# Designing a minibinder against a NikR nickel-binding domain protein

Our target is the transcription factor NikR nickel binding C-terminal domain-containing protein from Candidatus Thorarchaeota.

Target sequence: MSFKPVAISMTESDLEELEFLLKEGEFSNRSDVVRHAVRALMSEHQKIERAKGVITVVVTALYYKKGQGHNISAVQHEFKDTISATVHSHTSDGSCIEVMIVTAKANIVRDFLKKLRAQKKVLKVEVSLIGGKP

Starting binder: GEKDKERVNRIFEAALAAIKKFYFKAKKGVDSVEVEVNPKNNDEYVEAAIIALAVALKSKSKAKVEVRIIN

Predicted structure:
């Protein structure tokens, strides 16, 4: 088993966060931080892909709202019966941050996420699995 | 009960963490926050978590907060 060097571009704020984690002393080097972050992301991804039954997820989307119309409203309308609540935040630069609490069968949640991520004006999507029904 | 508090807190913390990540990277201000709740597919714990999130966002950004019920 071998390691391969990889170059990664980071923003100034990304680098500030990375250096903060190193100062906290929980990670031995920058590569260690990155490997841990990748494993954490894969763990979250697998939880959603393997989920069964009715689940609740917190979906947070960053999207650009330039001009008229909203690029995610059609998806929200299609899935309105599965969206329990939303928090709409308008940023000063014209972007929107939408938090959506979705409760539905896992396959419906996966379909919702696929369609949301397909929207051209959606820049980022974060998903957290809260759990299934007890 | 304890399960109810854990569910509220998990929803709240997940949403807050994502919002902080987006705001921190973008160095953006928040002008307004609107909360919409769907009574047909909702429970009191989701409502509690979302209201707590709106209050937290208001306290951090001095944004106006509005809450609506969707029918």
């Amino acid at each position: 088993m071998s390691f391969k060097p990889v170059a990664i571009s980071m923003t100034e704020s990304d680098l500030e966060e990375l250096e903060f984690l190193l100062k906290e002393g929980e990670f031995s080097n920058r590569s260690d931080v990155v490997r841990h972050a990748v494993r954490a992301l894969m763990s979250e991804h697998q939880k959603i892909e393997r989920a069964k039954g009715v689940i609740t997820v917190v979906v947070t989307a960053l999207y650009y709202k330039k001009g008229q119309g909203h690029n995610i409203s059609a998806v929200q309308h299609e899935f309105k019966d599965t969206i329990s609540a939303t928090v709409h935040s308008h940023t000063s630069d014209g972007s929107c941050i939408e938090v959506m609490i979705v409760t539905a069968k896992a396959n419906i949640v996966r379909d919702f996420l696929k369609k949301l991520r397909a929207q051209k004006k959606v820049l980022k999507v974060e998903v957290s699995l809260i759990g299934g029904k007890p | 009960g304890e399960k109810d508090k854990e569910r509220v807190n998990r929803i709240f913390e997940a949403a807050l963490a994502a919002i902080k990540k987006f705001y921190f990277k973008a160095k953006k201000g928040v002008d307004s926050v609107e909360v919409e709740v769907n009574p047909k597919n909702n429970d009191e714990y989701v409502e509690a978590a979302i209201i707590a999130l709106a209050v937290a966002l208001k306290s951090k950004s001095k944004a106006k907060v509005e809450v609506r019920i969707i029918n």

Every structure and binding effect here is computed rather than measured, and could be mistaken.

## The strand and its neighbouring loops

We begin with K28A and E36S. Binder Lys28 forms a salt bridge with target Asp93, while binder Glu36 hydrogen-bonds to target His88. Introducing the pair is predicted to raise binding, so we keep both. Ala28 still touches Asp93, and Ser36 retains the backbone bond to target Thr86. Both old side-chain interactions seem dispensable.

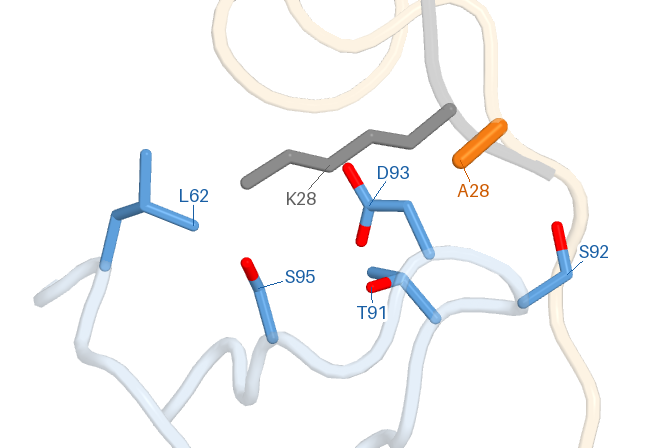
K28A near target Thr91, Ser92 and Asp93, with the old side chain gray, the new one orange and target residues blue. Only one of the repeated predictions is pictured each time, with dashes for its possible hydrogen bonds; some don't hold up in repeat predictions, and the text doesn't count them.

Next come A18S, A26R, S32K and V46A. On the target, Ala18 meets Thr60 and Glu126, Ala26 grazes Asp93, Ser32 pairs with His90's backbone, and Val46 touches Ile101. Through these edits, predicted affinity rises, and all four stay. Ser18 hydrogen-bonds to Thr60, Arg26 bridges to Asp93, Lys32 lies against His90, and Ala46 still reaches Ile101. The added contacts may help, though we cannot divide the credit.

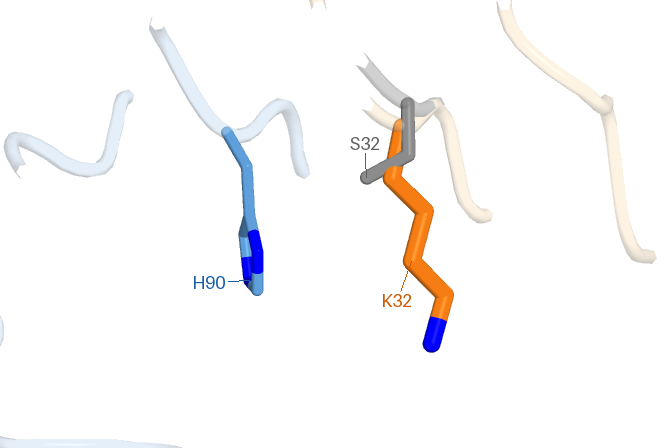
S32K beside target His90.

Now consider R7L, G29R, D31T and N41A. Arg7 hydrogen-bonds to target Thr56, Gly29 and Asp31 pair with target Ser92 and His90, and Asn41 bonds to target Asp81, Thr82, Ser84 and Thr103. By the model's reckoning, this variant binds about as well as the best design so far, which stands. Leu7 and Ala41 give up hydrogen bonds, while Thr31 adds one to His90's backbone. Gains and losses may cancel.

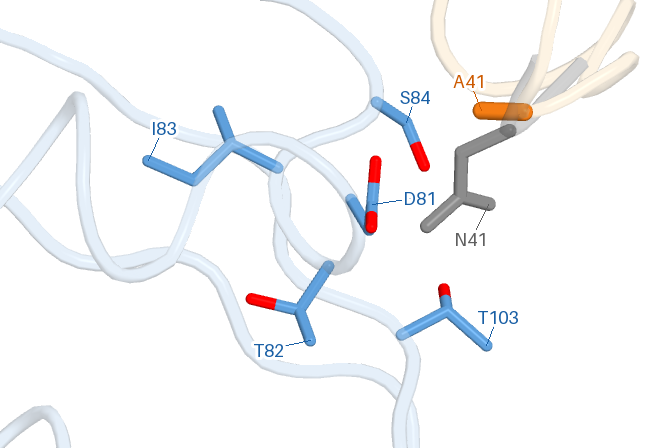
N41A beside target Asp81, Thr82, Ile83, Ser84 and Thr103.

What about R7L with G29L? Again we replace the partners of target Thr56 and Ser92. The takeaway is that predicted binding deteriorates, so we discard the pair. Leu29 preserves the backbone bonds, but Leu7 only brushes target Ile130. Losing arginine's reach and hydrogen bond is a plausible cost.

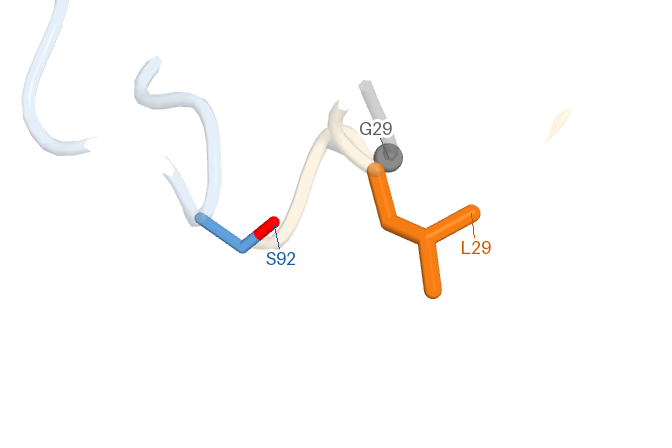
G29L beside target Ser92.

The binder is next altered by R7L and K32R, changing the residues that meet target Thr56 and His90. Its modelled grip loosens, and neither edit stays. Arg32 makes the same contacts as lysine, while the Thr56 bond again disappears. Suspicion falls on R7L, although we never see it alone.

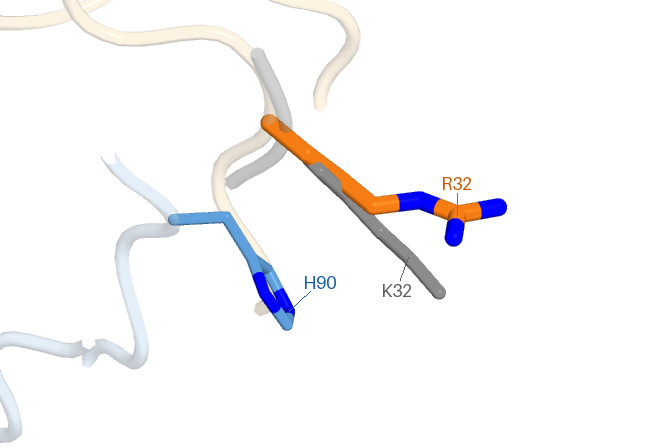
K32R beside target His90.

Take D31N, E34S, S36V and I50R. The first three positions pair with the backbone of target His90, His88 and Thr86; Ile50 rests against target Ala85, Thr86, Val87 and Ile101. Introducing these is predicted to lower binding sharply, so we move on without them. The strand pairing survives, but Arg50 finds no lasting partner. A charged side chain probably suits that largely hydrophobic patch poorly.

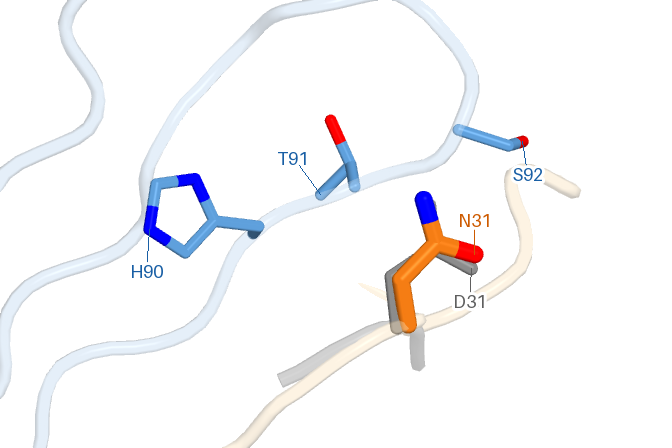
D31N beside target His90, Thr91 and Ser92.

## The helices and the interface rim

Our next variant carries A15M, Y23D, G29N and N71Q. Ala15 skims target Val58 and Val99, and Tyr23 bonds to target Ser89 while covering Thr91 and Ile97. Gly29 and Asn71 make backbone bonds to target Ser92 and Lys80. With these edits, computed affinity falls, and we leave them behind. Met15 gains hydrophobic contact and the backbone bonds persist, but Asp23 loses touch with the target. The missing aromatic ring may outweigh methionine's gain.

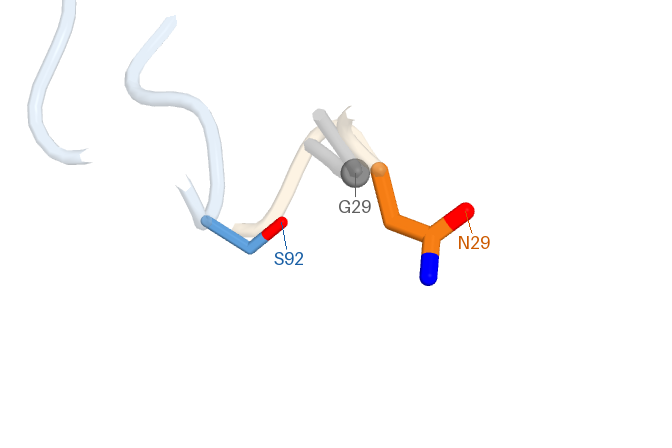
G29N beside target Ser92.

Now we try S36D and N41D. Ser36 pairs with target Thr86, and Asn41 bonds to Ser84 and the backbone of Asp81, Thr82 and Thr103 on the target. The model reckons this variant a much weaker binder than the best design so far, and it is dropped. Asp36 adds a bond to Thr86, but Asp41 holds only Ser84. Aspartate cannot donate hydrogen bonds to backbone carbonyls as asparagine does. Since the earlier Ala41 variant was tolerated, added negative charge may matter more than the lost bonds.

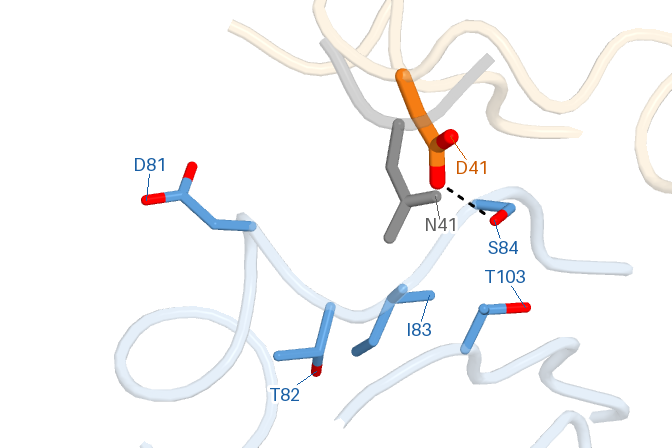
N41D beside target Asp81, Thr82, Ile83, Ser84 and Thr103.

Consider R10Y, A15V, A46P and A54N. Arg10 bonds to target Ile130's backbone, Ala46 contacts target Ile101, and Ala15 and Ala54 lightly touch target valines. The takeaway here is that predicted binding deteriorates severely, and we keep none. The model cannot place this binder reliably, so contacts offer no explanation. Proline might disrupt the second helix, but that is conjecture.

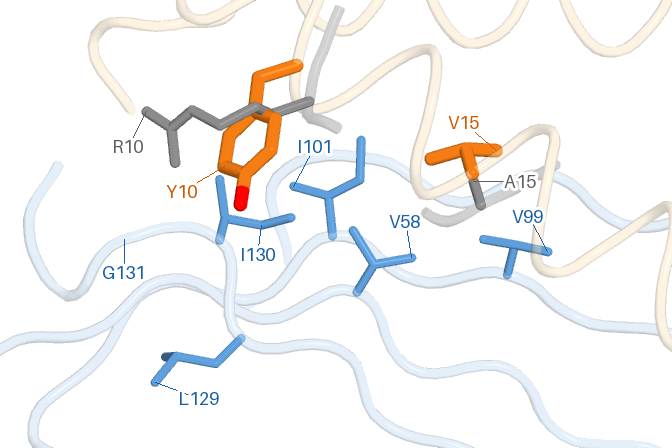
A15V and R10Y near target Val58, Val99, Ile101 and Ile130.

We then alter the binder by F22I and R26E. Phe22 spreads across target Thr60, Leu62, Ile97 and Glu126, while Arg26 bridges to target Asp93. The predicted grip is about the same, so the best design so far stands. Ile22 retains most of the ring's contacts, though not Ile97, and Glu26 disengages. Apparently that salt bridge is not essential.

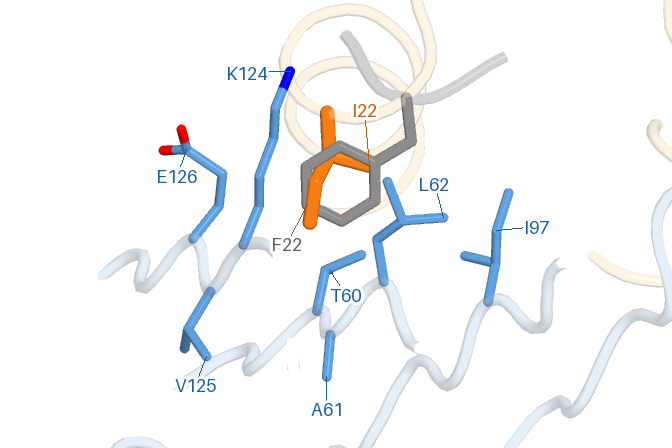
F22I among target Thr60, Leu62, Ile97, Lys124 and Glu126.

Next are G29R, D31T, I50A and S61N. Gly29 and Asp31 pair with target Ser92 and His90, Ile50 covers target Val87 and Ile101, and Ser61 has no regular partner. Introducing these is expected to raise binding, and we carry all four forward. Arg29 keeps its backbone bonds, Thr31 adds a bond to His90's backbone, Ala50 makes only faint contact, and Asn61 stays unengaged. Threonine favors strands and may reinforce the pairing, while a smaller residue 50 may let the binder settle differently. Neither idea is tested alone.

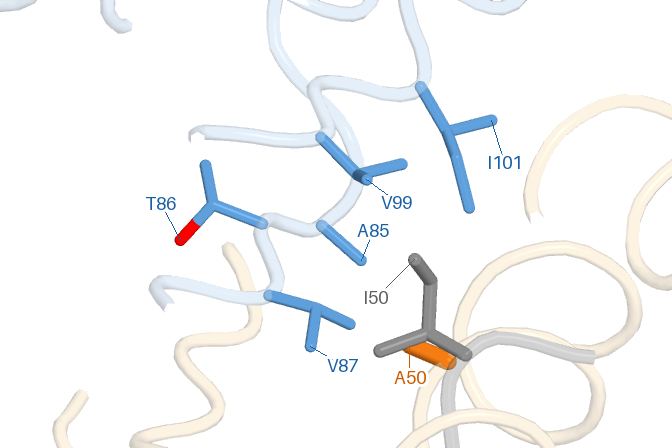
I50A beside target Ala85, Thr86, Val87, Val99 and Ile101.

With R10K and K21R, we change the partners of target Ile130's backbone and target Glu126. Through these edits, predicted affinity holds steady, and we do not adopt them. Lys10 keeps the hydrogen bond and Arg21 the salt bridge, suggesting that either long, positive side chain can serve.

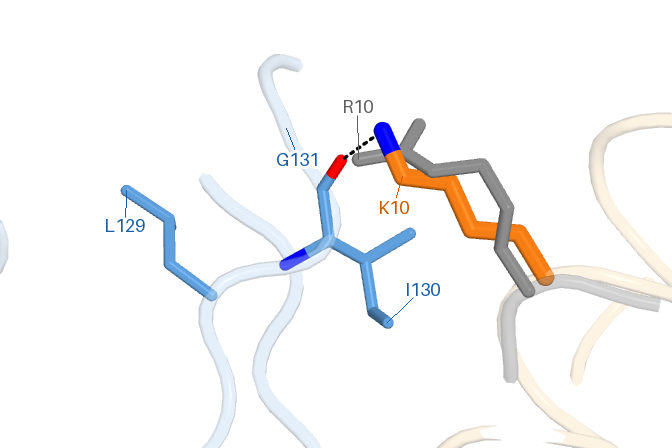
R10K beside target Leu129, Ile130 and Gly131.

## The strand ends and the hydrophobic face

Here we have A28Q, R29V, N38E and Y45M. On the target, Ala28 touches Asp93, Arg29 pairs with Ser92, Asn38 bonds to the backbone of Lys80 and Ile83, and Tyr45 leans on Pro134. By the model's reckoning, this variant binds far more weakly than the best design so far, so we set it aside. Gln28 gains a bond to Asp93 and Val29 stays paired, but Glu38 loses asparagine's side-chain bonds and Met45 leaves Pro134. Those losses may both contribute.

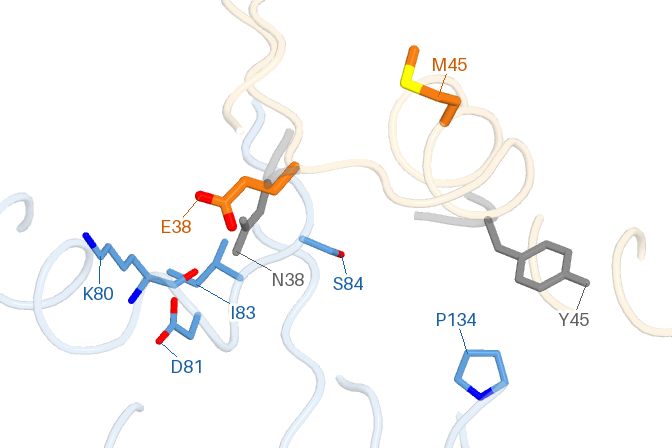
N38E and Y45M with target Lys80, Ile83, Ser84 and Pro134.

Now take K32V, V35M, S36G and A46L. Lys32 and Ser36 pair with target His90 and Thr86, Val35 grazes target Val87, and Ala46 meets target Ile101. The takeaway is a steep decline in predicted binding, and all are discarded. Met35 contacts Val87 more fully and Gly36 stays paired, but Val32 loses His90 and Leu46 loses Ile101. Flexible glycine may loosen the strand, and leucine may fit poorly where alanine sat.

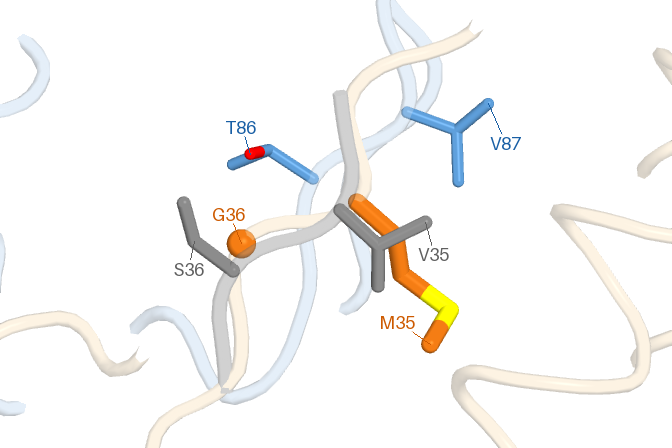
S36G and V35M beside target Thr86 and Val87.

The binder is now altered by F22L, N38Y, Y45R and L57Q. On the target, Phe22 covers the patch around Leu62, Asn38 bonds to Lys80 and Ile83, Tyr45 meets Pro134, and Leu57 brushes Val87. The modelled grip loosens greatly, so none stays. Leu22 covers less surface, Tyr38 gives up the side-chain bonds, and Arg45 and Gln57 make no lasting contact. Positions 38 and 45 again change together, so we cannot separate their effects.

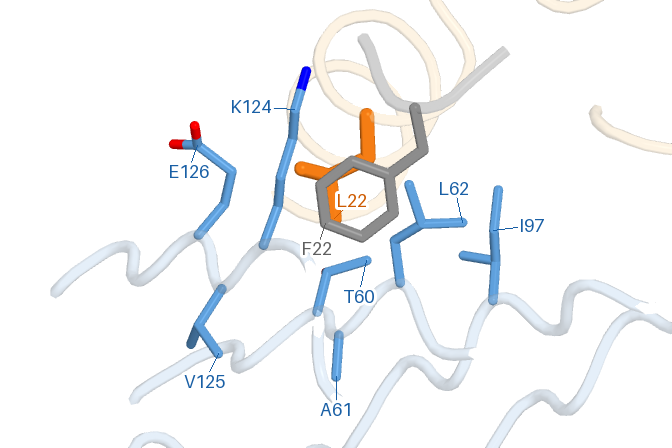
F22L among target Thr60, Leu62, Ile97, Lys124 and Glu126.

Consider I11M, K21N, K25V and R26K. On the target, Ile11 nestles among Val58, Ile101 and Ile130, Lys21 and Arg26 bridge to Glu126 and Asp93, and Lys25 grazes Glu16. Introducing these is predicted to lower binding, and we keep none. Met11 preserves its contacts and Val25 meets target Glu17, but Asn21 makes only a hydrogen bond and Lys26 shifts to target Leu62. Because the Glu26 variant was tolerated, losing the Glu126 salt bridge may matter more.

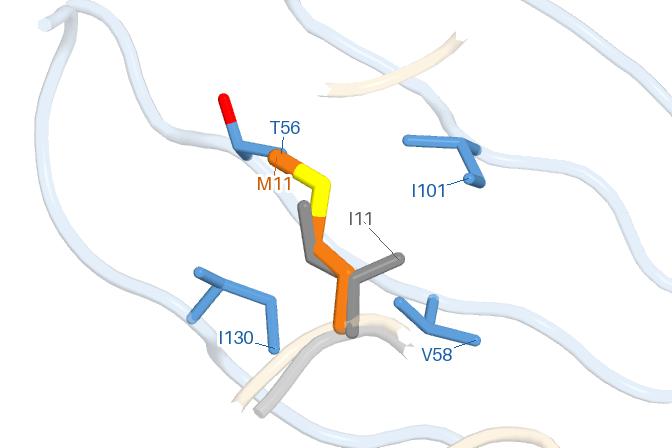
I11M among target Thr56, Val58, Ile101 and Ile130.

## What this target wants

The best design overall carries A18S, A26R, K28A, G29R, D31T, S32K, E36S, V46A, I50A and S61N. It has a confidently modelled interface and is predicted to bind far better than the starting binder.

Final binder: GEKDKERVNRIFEAALASIKKFYFKRKARVTKVEVSVNPKNNDEYAEAAAIALAVALKSKNKAKVEVRIIN

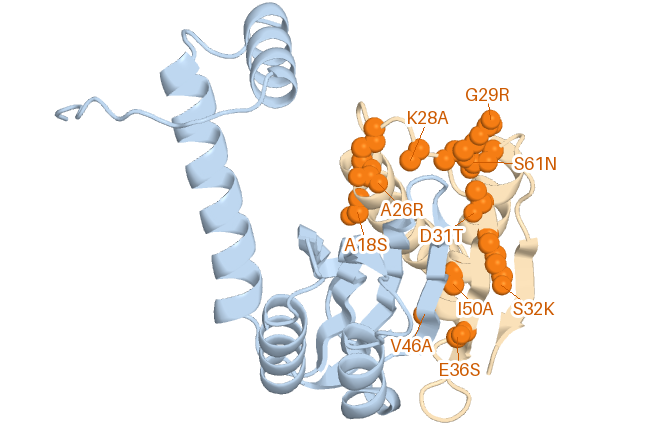
The final complex, with the target pale blue, the binder pale orange and side chains that differ from the start as orange spheres.

The predictions favor a binder whose backbone pairs with the target from Ser84 to Ser92, with Thr31, Lys32 and Ser36 along that strand. At its end, they favor the neutral hydrogen-bond donors Asn38 and, less strictly, Asn41.

Against the target's hydrophobic face, they favor binder Ile11, Ile19 and Leu53, a broad hydrophobic residue at 22, the ring of Tyr23, and small alanines at 46 and 50. Around the rim, they favor binder Arg7 near target Thr56, positive side chains at 10 and 21 for target Ile130's backbone and Glu126, and Tyr45 against target Pro134.

They argue against acidic residues at binder positions 23, 38 and 41, arginine at 50, proline or leucine at 46, and glycine at 36. Every edit came with others, so these preferences remain inferences.